# Minibinder variants against a bacterial acyl-CoA thioesterase

Target, bacterial acyl-CoA thioesterase: MDDGRADQTAEAEGKAAHGPAHRARSEQSATDGQPGPRGELELRTVAMPADTNPAGDIFGGWIMSLMDLAAGMAASAAAKGRVATAAVSRLEFLAPVKVGDVVCCYAAIDRIGRSSITLGVEAWVLRRGREDRFRVTAAEFVLVAVDAAGRPRPVMTT

Starting minibinder: SSEFYFLEYGDKEYFYYVGPVFDAVMSQDKKTKRILHELFIDKKGKMTAREYDPKSPEQDVKEVPVSDELLKEFSEAIKKIKEQNQ

Co-folded model of the target and the binder:
Amino acid sequence: MDDGRADQTAEAEGKAAHGPAHRARSEQSATDGQPGPRGELELRTVAMPADTNPAGDIFGGWIMSLMDLAAGMAASAAAKGRVATAAVSRLEFLAPVKVGDVVCCYAAIDRIGRSSITLGVEAWVLRRGREDRFRVTAAEFVLVAVDAAGRPRPVMTT
Amino acid sequence: SSEFYFLEYGDKEYFYYVGPVFDAVMSQDKKTKRILHELFIDKKGKMTAREYDPKSPEQDVKEVPVSDELLKEFSEAIKKIKEQNQ
Repeated sequence: MDDGRADQTAEAEGKAAHGPAHRARSEQSATDGQPGPRGELELRTVAMPADTNPAGDIFGGWIMSLMDLAAGMAASAAAKGRVATAAVSRLEFLAPVKVGDVVCCYAAIDRIGRSSITLGVEAWVLRRGREDRFRVTAAEFVLVAVDAAGRPRPVMTT
Repeated sequence: SSEFYFLEYGDKEYFYYVGPVFDAVMSQDKKTKRILHELFIDKKGKMTAREYDPKSPEQDVKEVPVSDELLKEFSEAIKKIKEQNQ
């Protein structure tokens, strides 16, 4: 589809790009003009040998945990307090992460309910020998604002 | 499920994450919201510390030794978080 149909789908799609992390462009070969990361950069970290399986590939669970952390940072800032991850959905592993990659996690709040915060979270990597970041994982996270007893509370307390 | 705890103390904000693969503690400047340090703790207890460049607009990060000073600071933050949630 994409290689044979370069008529309309890739050129007009842009994400709103704000801040340094949003200057990154997609790494696909047909991706000149592909949008950069959606949301705000919440963390950067380097994939280390300790995070690999015996074949040297970074565990998907490690990437999920980084994305979970990024979601928590964004949600706790919005809720000004404790949050807990309630659900992860639409998880897509788009490319492997390798040792030495700088993993950049971006989070965008899509919706705030009474006690819940729904975020799109994307993991992008900077890899040696490549100029631009490229997306490796995306998912939707739902976090819930909780009180000191761990019970759901309104996100907005004022 | 994962849990994320938040503490404002002094000039910093602290984030304590408890997850299935690792735990993490992070500090952030309260006014600028720039990340200062992060400490990852795997499930065997191995710690990796990272420091963010305060002058980098892209928030560049590098691995640093797990210093006694950092451990003391983050241990105190976790203790206060636990007291708030008792």

All structures and effects on binding described here are predicted by computation, not measured.

(1) The first candidate carries Q28→R in binder strand 3, where the glutamine only grazes target M73. It comes out far ahead of the starting design in the prediction and becomes the running best. R28 forms a salt bridge with target E42, while binder F6 and F15 gain packing against target A77, and binder Y52 against target R44. The long, positive side chain probably helps by reaching a carboxylate that glutamine leaves unused.

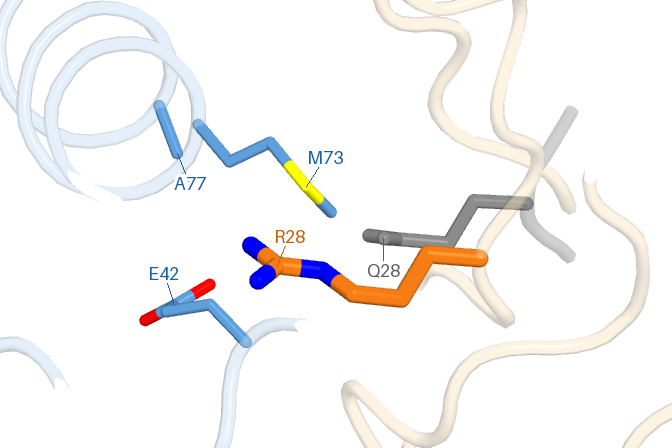
Q28→R with target E42, M73 and A77; close-ups show the old side chain in gray, the new one in orange and target residues in blue. These views use one predicted model apiece and draw its polar contacts as dashes; only those that persist from model to model count as bonds in the text.

(2) S2→W, in binder strand 1, replaces a serine that hydrogen-bonds to target D68. The predicted loss is large, and the running best keeps its serine. W2 rests against target T85 and pairs with its backbone, but makes no bond to D68. The site appears to suit a small hydroxyl donor beside the carboxylate better than a bulky indole.

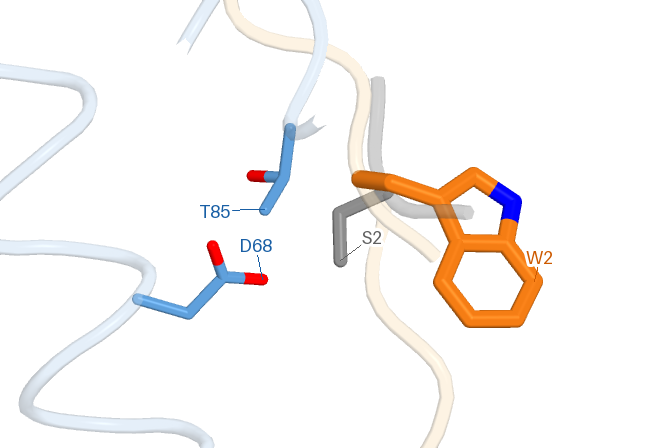
S2→W with target D68 and T85.

(3) Further along binder strand 1, E8→Y changes a glutamate that forms a salt bridge with target K80. The modelled interaction gets much weaker, and the mutation is dropped. Y8 finds no lasting partner, and binder F6 loses its packing against target A77, K80 and G81. The cost may come from losing the charge pair and unsettling the neighboring packing together.

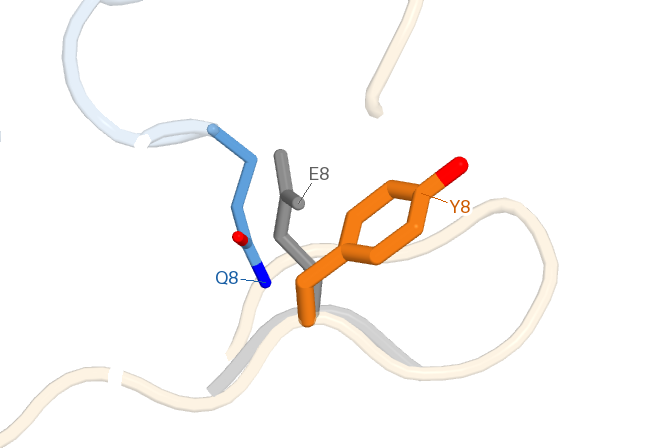
E8→Y, with the old binder overlaid on the new pose and target Q8 drawn.

(4) F4→T alters a strand 1 residue whose ring lies against target D68, L69, G72 and V83, and whose backbone hydrogen-bonds to that of V83. This candidate comes out ahead in the prediction and becomes the running best, now carrying R28 and T4. Threonine keeps the backbone bond and sits against target G72 and S76, while binder E3 gains contact with target A84. A compact, β-branched side chain favors strand geometry and may fit more easily against the target helix.

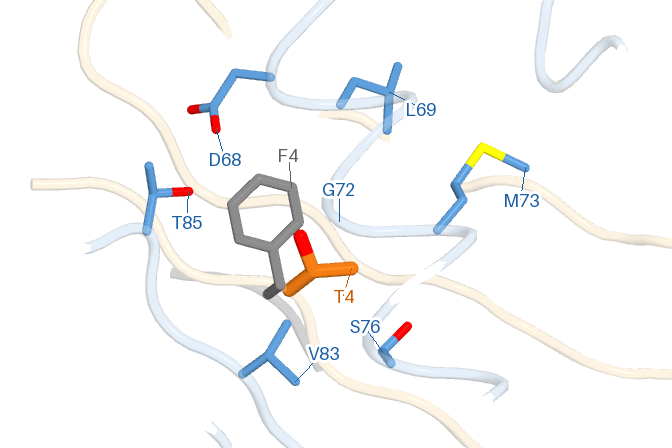
F4→T with target D68, L69, G72, M73, S76, V83 and T85.

(5) In binder strand 4, F40→P replaces a ring that touches target L66 and L69. The prediction is essentially unchanged, and F40 stays. Proline makes no persistent contact with the target, which suggests that this packing is dispensable. Proline also tends to disrupt strands, and the contacts do not explain why it is tolerated here.

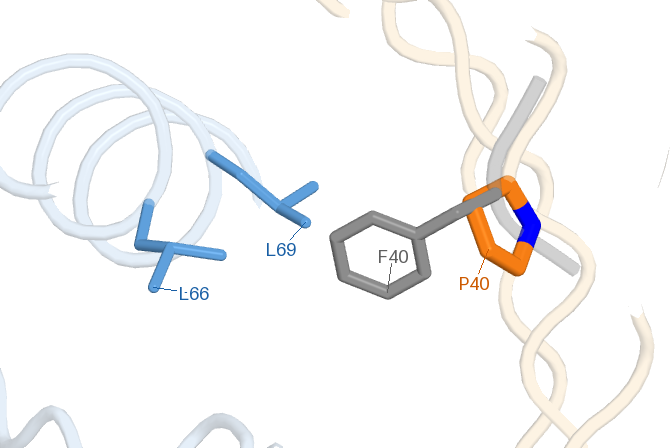
F40→P with target L66 and L69.

(6) E63→Q removes a charge in binder strand 6, at a position with no regular target contact. The candidate is level with the running best in the prediction and is not carried forward. Q63 likewise has no partner, so the charge here probably matters little to the interface.

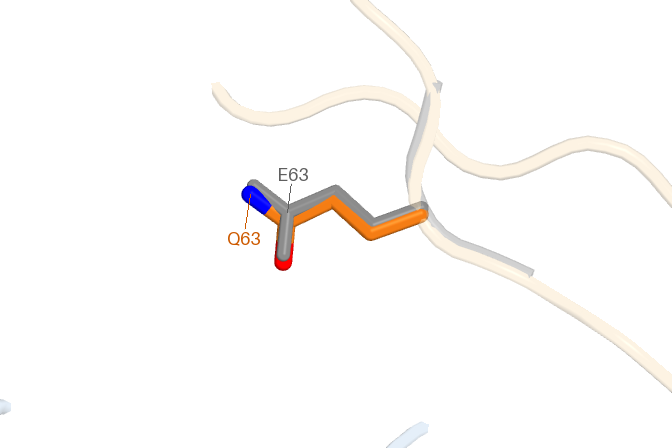
E63→Q, with no target residue near enough to draw.

(7) E58→D shortens a binder loop residue whose backbone hydrogen-bonds to target R44. There is neither a predicted gain nor a loss, and the glutamate is retained. D58 makes the same bond, as is reasonable for a contact that does not use the side chain.

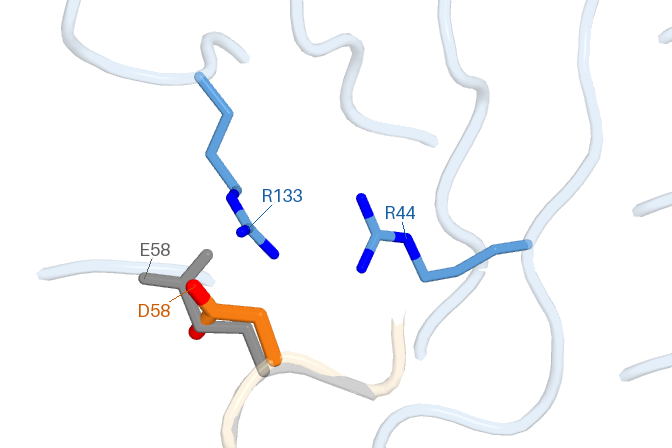
E58→D with target R44 and R133.

(8) At the same loop position, E58→N puts a neutral amide on the backbone that bonds to target R44. The modelled interaction holds steady, leaving the running best as it is. N58 preserves the backbone bond. Taken with the aspartate variant, this suggests that neither the length nor the charge of the glutamate is needed.

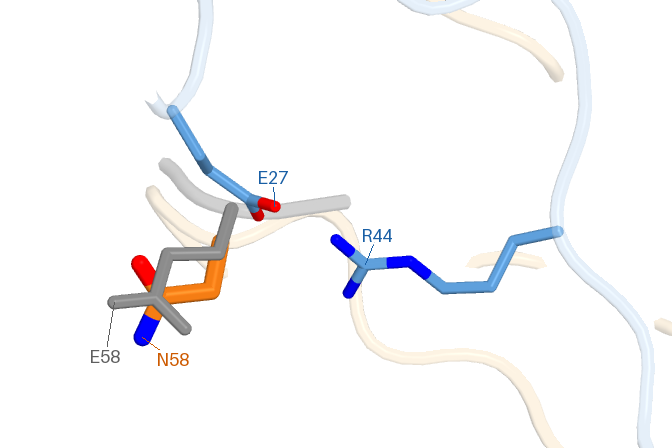
E58→N with target E27 and R44.

(9) F15→L, in binder strand 2, exchanges a ring that covers target M73 and A77 for a smaller aliphatic group. The candidate falls behind in the prediction and is set aside. L15 reaches M73 but not A77. Packing also shifts elsewhere: binder F22 and A24 meet target L69, while binder M26 leaves it and F22 loses target W62. The ring's reach along the helix may help seat the whole sheet.

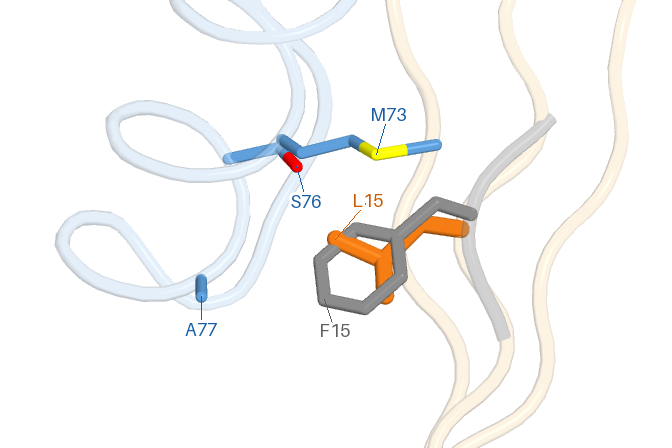
F15→L with target M73, S76 and A77.

(10) F6→Y adds a hydroxyl to the strand 1 ring that nestles against target S76, A77, K80 and G81. Predicted binding is about the same, so F6 remains. Y6 touches the same residues, implying that the shared ring does the packing and the hydroxyl adds little.

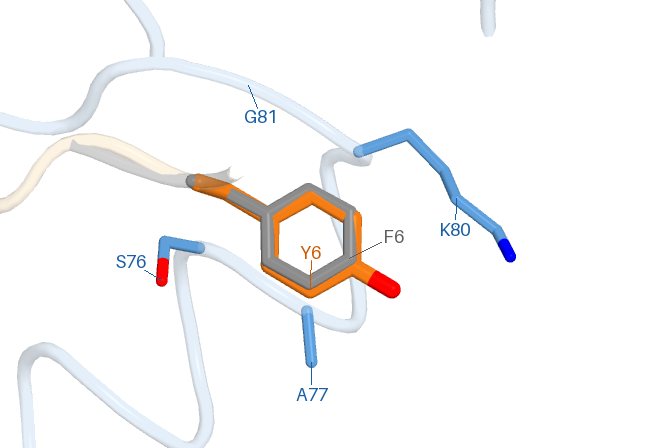
F6→Y with target S76, A77, K80 and G81.

(11) In a binder loop, F22→I replaces a side chain in contact with target W62, S65 and L66. The prediction shows no appreciable change, and the mutation is not adopted. I22 only brushes S65, and binder V21 loses its packing there, while binder A24 gains contact with target L69. Either this loop contributes little or the new contact offsets the losses.

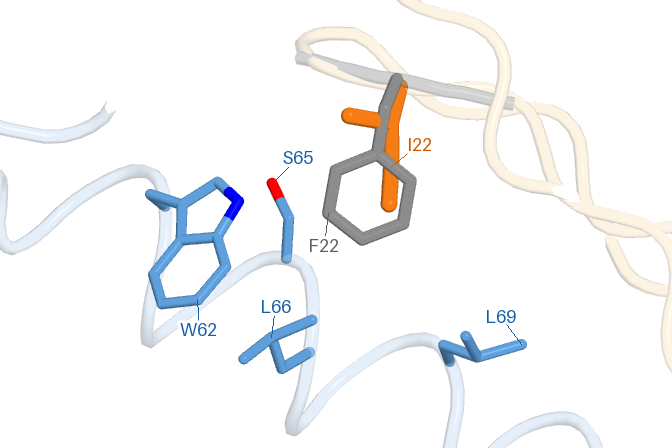
F22→I with target W62, S65, L66 and L69.

(12) E38→I places a hydrophobic residue in binder strand 4, where glutamate makes only glancing contact with target L43, R44 and T45. The candidate ties with the running best in the prediction and does not replace it. I38 just skims L43. Binder F40 gains target T45, but it and binder M26 lose target L69, and binder I35 loses target E42. The isoleucine probably buries too little surface to offer an advantage.

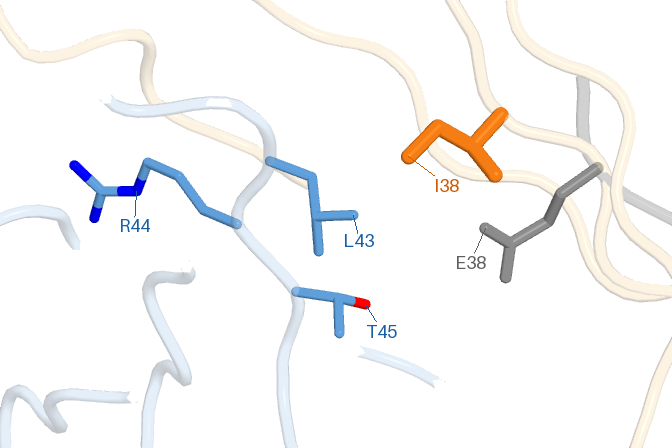
E38→I with target L43, R44 and T45.

(13) Q84→V lies in the binder's helix, where glutamine has no sustained contact with the target. The modelled interaction is about as strong as before, and Q84 is kept. Valine does not engage the target either, which likely accounts for the result.

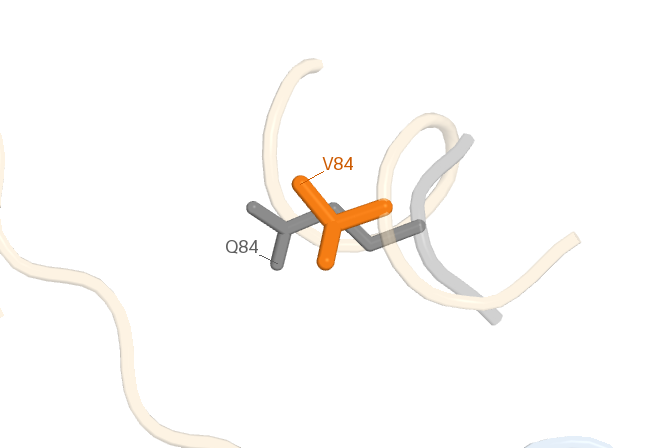
Q84→V, with no target residue close enough to show.

(14) E3→Q neutralizes a strand 1 residue that forms a salt bridge with target R82 and leans on target A84. No clear predicted gain or loss follows, and the running best stands. Q3 hydrogen-bonds to R82 and still touches A84, so a neutral polar partner seems sufficient for this arginine.

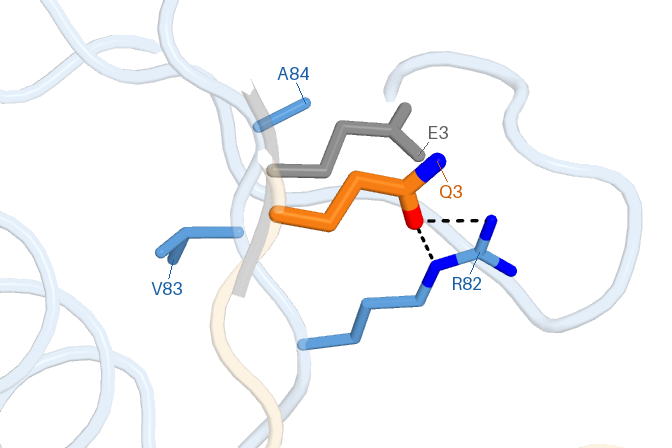
E3→Q with target R82, V83 and A84.

(15) F6→L substitutes an aliphatic side chain for the binder ring that meets target S76, A77, K80 and G81. The candidate comes out even in the prediction and is not taken forward. L6 retains S76 and K80. Binder T4 loses target S76, binder F15 loses target A77, and the salt bridge from binder E8 to target K80 disappears. Meanwhile, binder F40 and V61 gain packing against target T45, and binder R50 bonds to the backbone of target V46. These gains may compensate, and the result suggests that the salt bridge alone does not explain the large predicted loss with E8→Y.

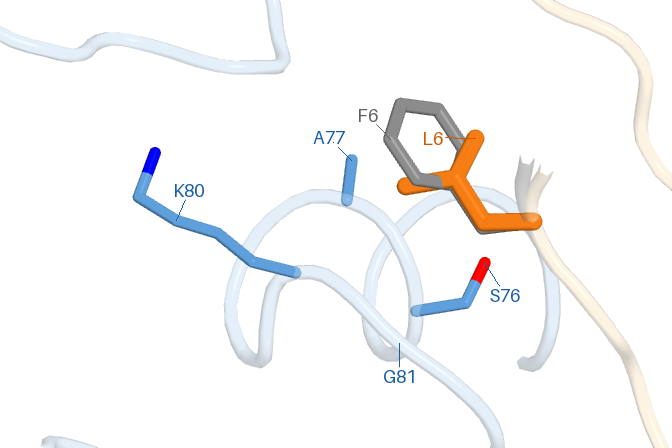
F6→L with target S76, A77, K80 and G81.

(16) T4→V swaps a hydroxyl for a methyl group on the strand 1 residue that touches target G72 and S76 and pairs with the backbone of target V83. The prediction scarcely moves, so threonine stays. V4 reproduces these contacts, supporting the inference that a compact, branched shape matters here more than the hydroxyl.

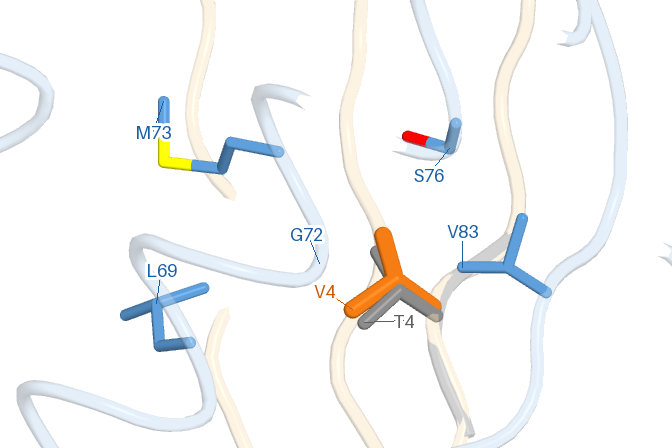
T4→V with target L69, G72, M73, S76 and V83.

The best design overall is candidate 4, which combines Q28→R and F4→T. It comes out far ahead of the starting design in the prediction, and its interface is modelled with confidence.

Final minibinder: SSETYFLEYGDKEYFYYVGPVFDAVMSRDKKTKRILHELFIDKKGKMTAREYDPKSPEQDVKEVPVSDELLKEFSEAIKKIKEQNQ

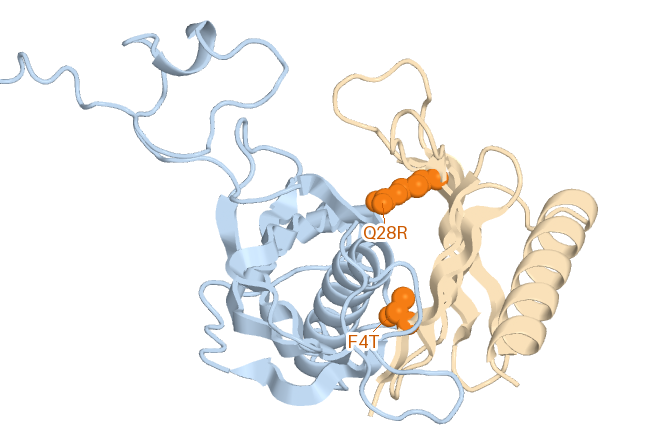
The whole final complex, with the target in pale blue, the binder in pale orange and the side chains changed by Q28→R and F4→T as orange spheres.

Against this target, the predictions favor a binder whose first strand pairs with the target backbone at V83 and T85, and whose sheet covers the helical surface from D68 to A77. On that binder strand, they favor a small hydrogen-bond donor at position 2 facing target D68, a compact β-branched threonine or valine at position 4, and glutamate over tyrosine at position 8 near target K80. Elsewhere in the binder, they favor phenylalanine at position 15 over target M73 and A77, and arginine at position 28 opposite target E42. Binder Y17 against target D68 and L69, and binder R50, Y52 and D60 around target R44 and T45, also form part of the modelled interface, although no candidate tests them.

The predictions leave more freedom at other binder positions: position 3 accepts glutamate or glutamine, position 6 accepts phenylalanine, tyrosine or leucine, and the substitutions tried at 22, 38, 40, 58, 63 and 84 make little difference. They argue against bulky aromatic residues at positions 2 and 4, tyrosine at 8, the smaller leucine at 15 and a neutral glutamine at 28.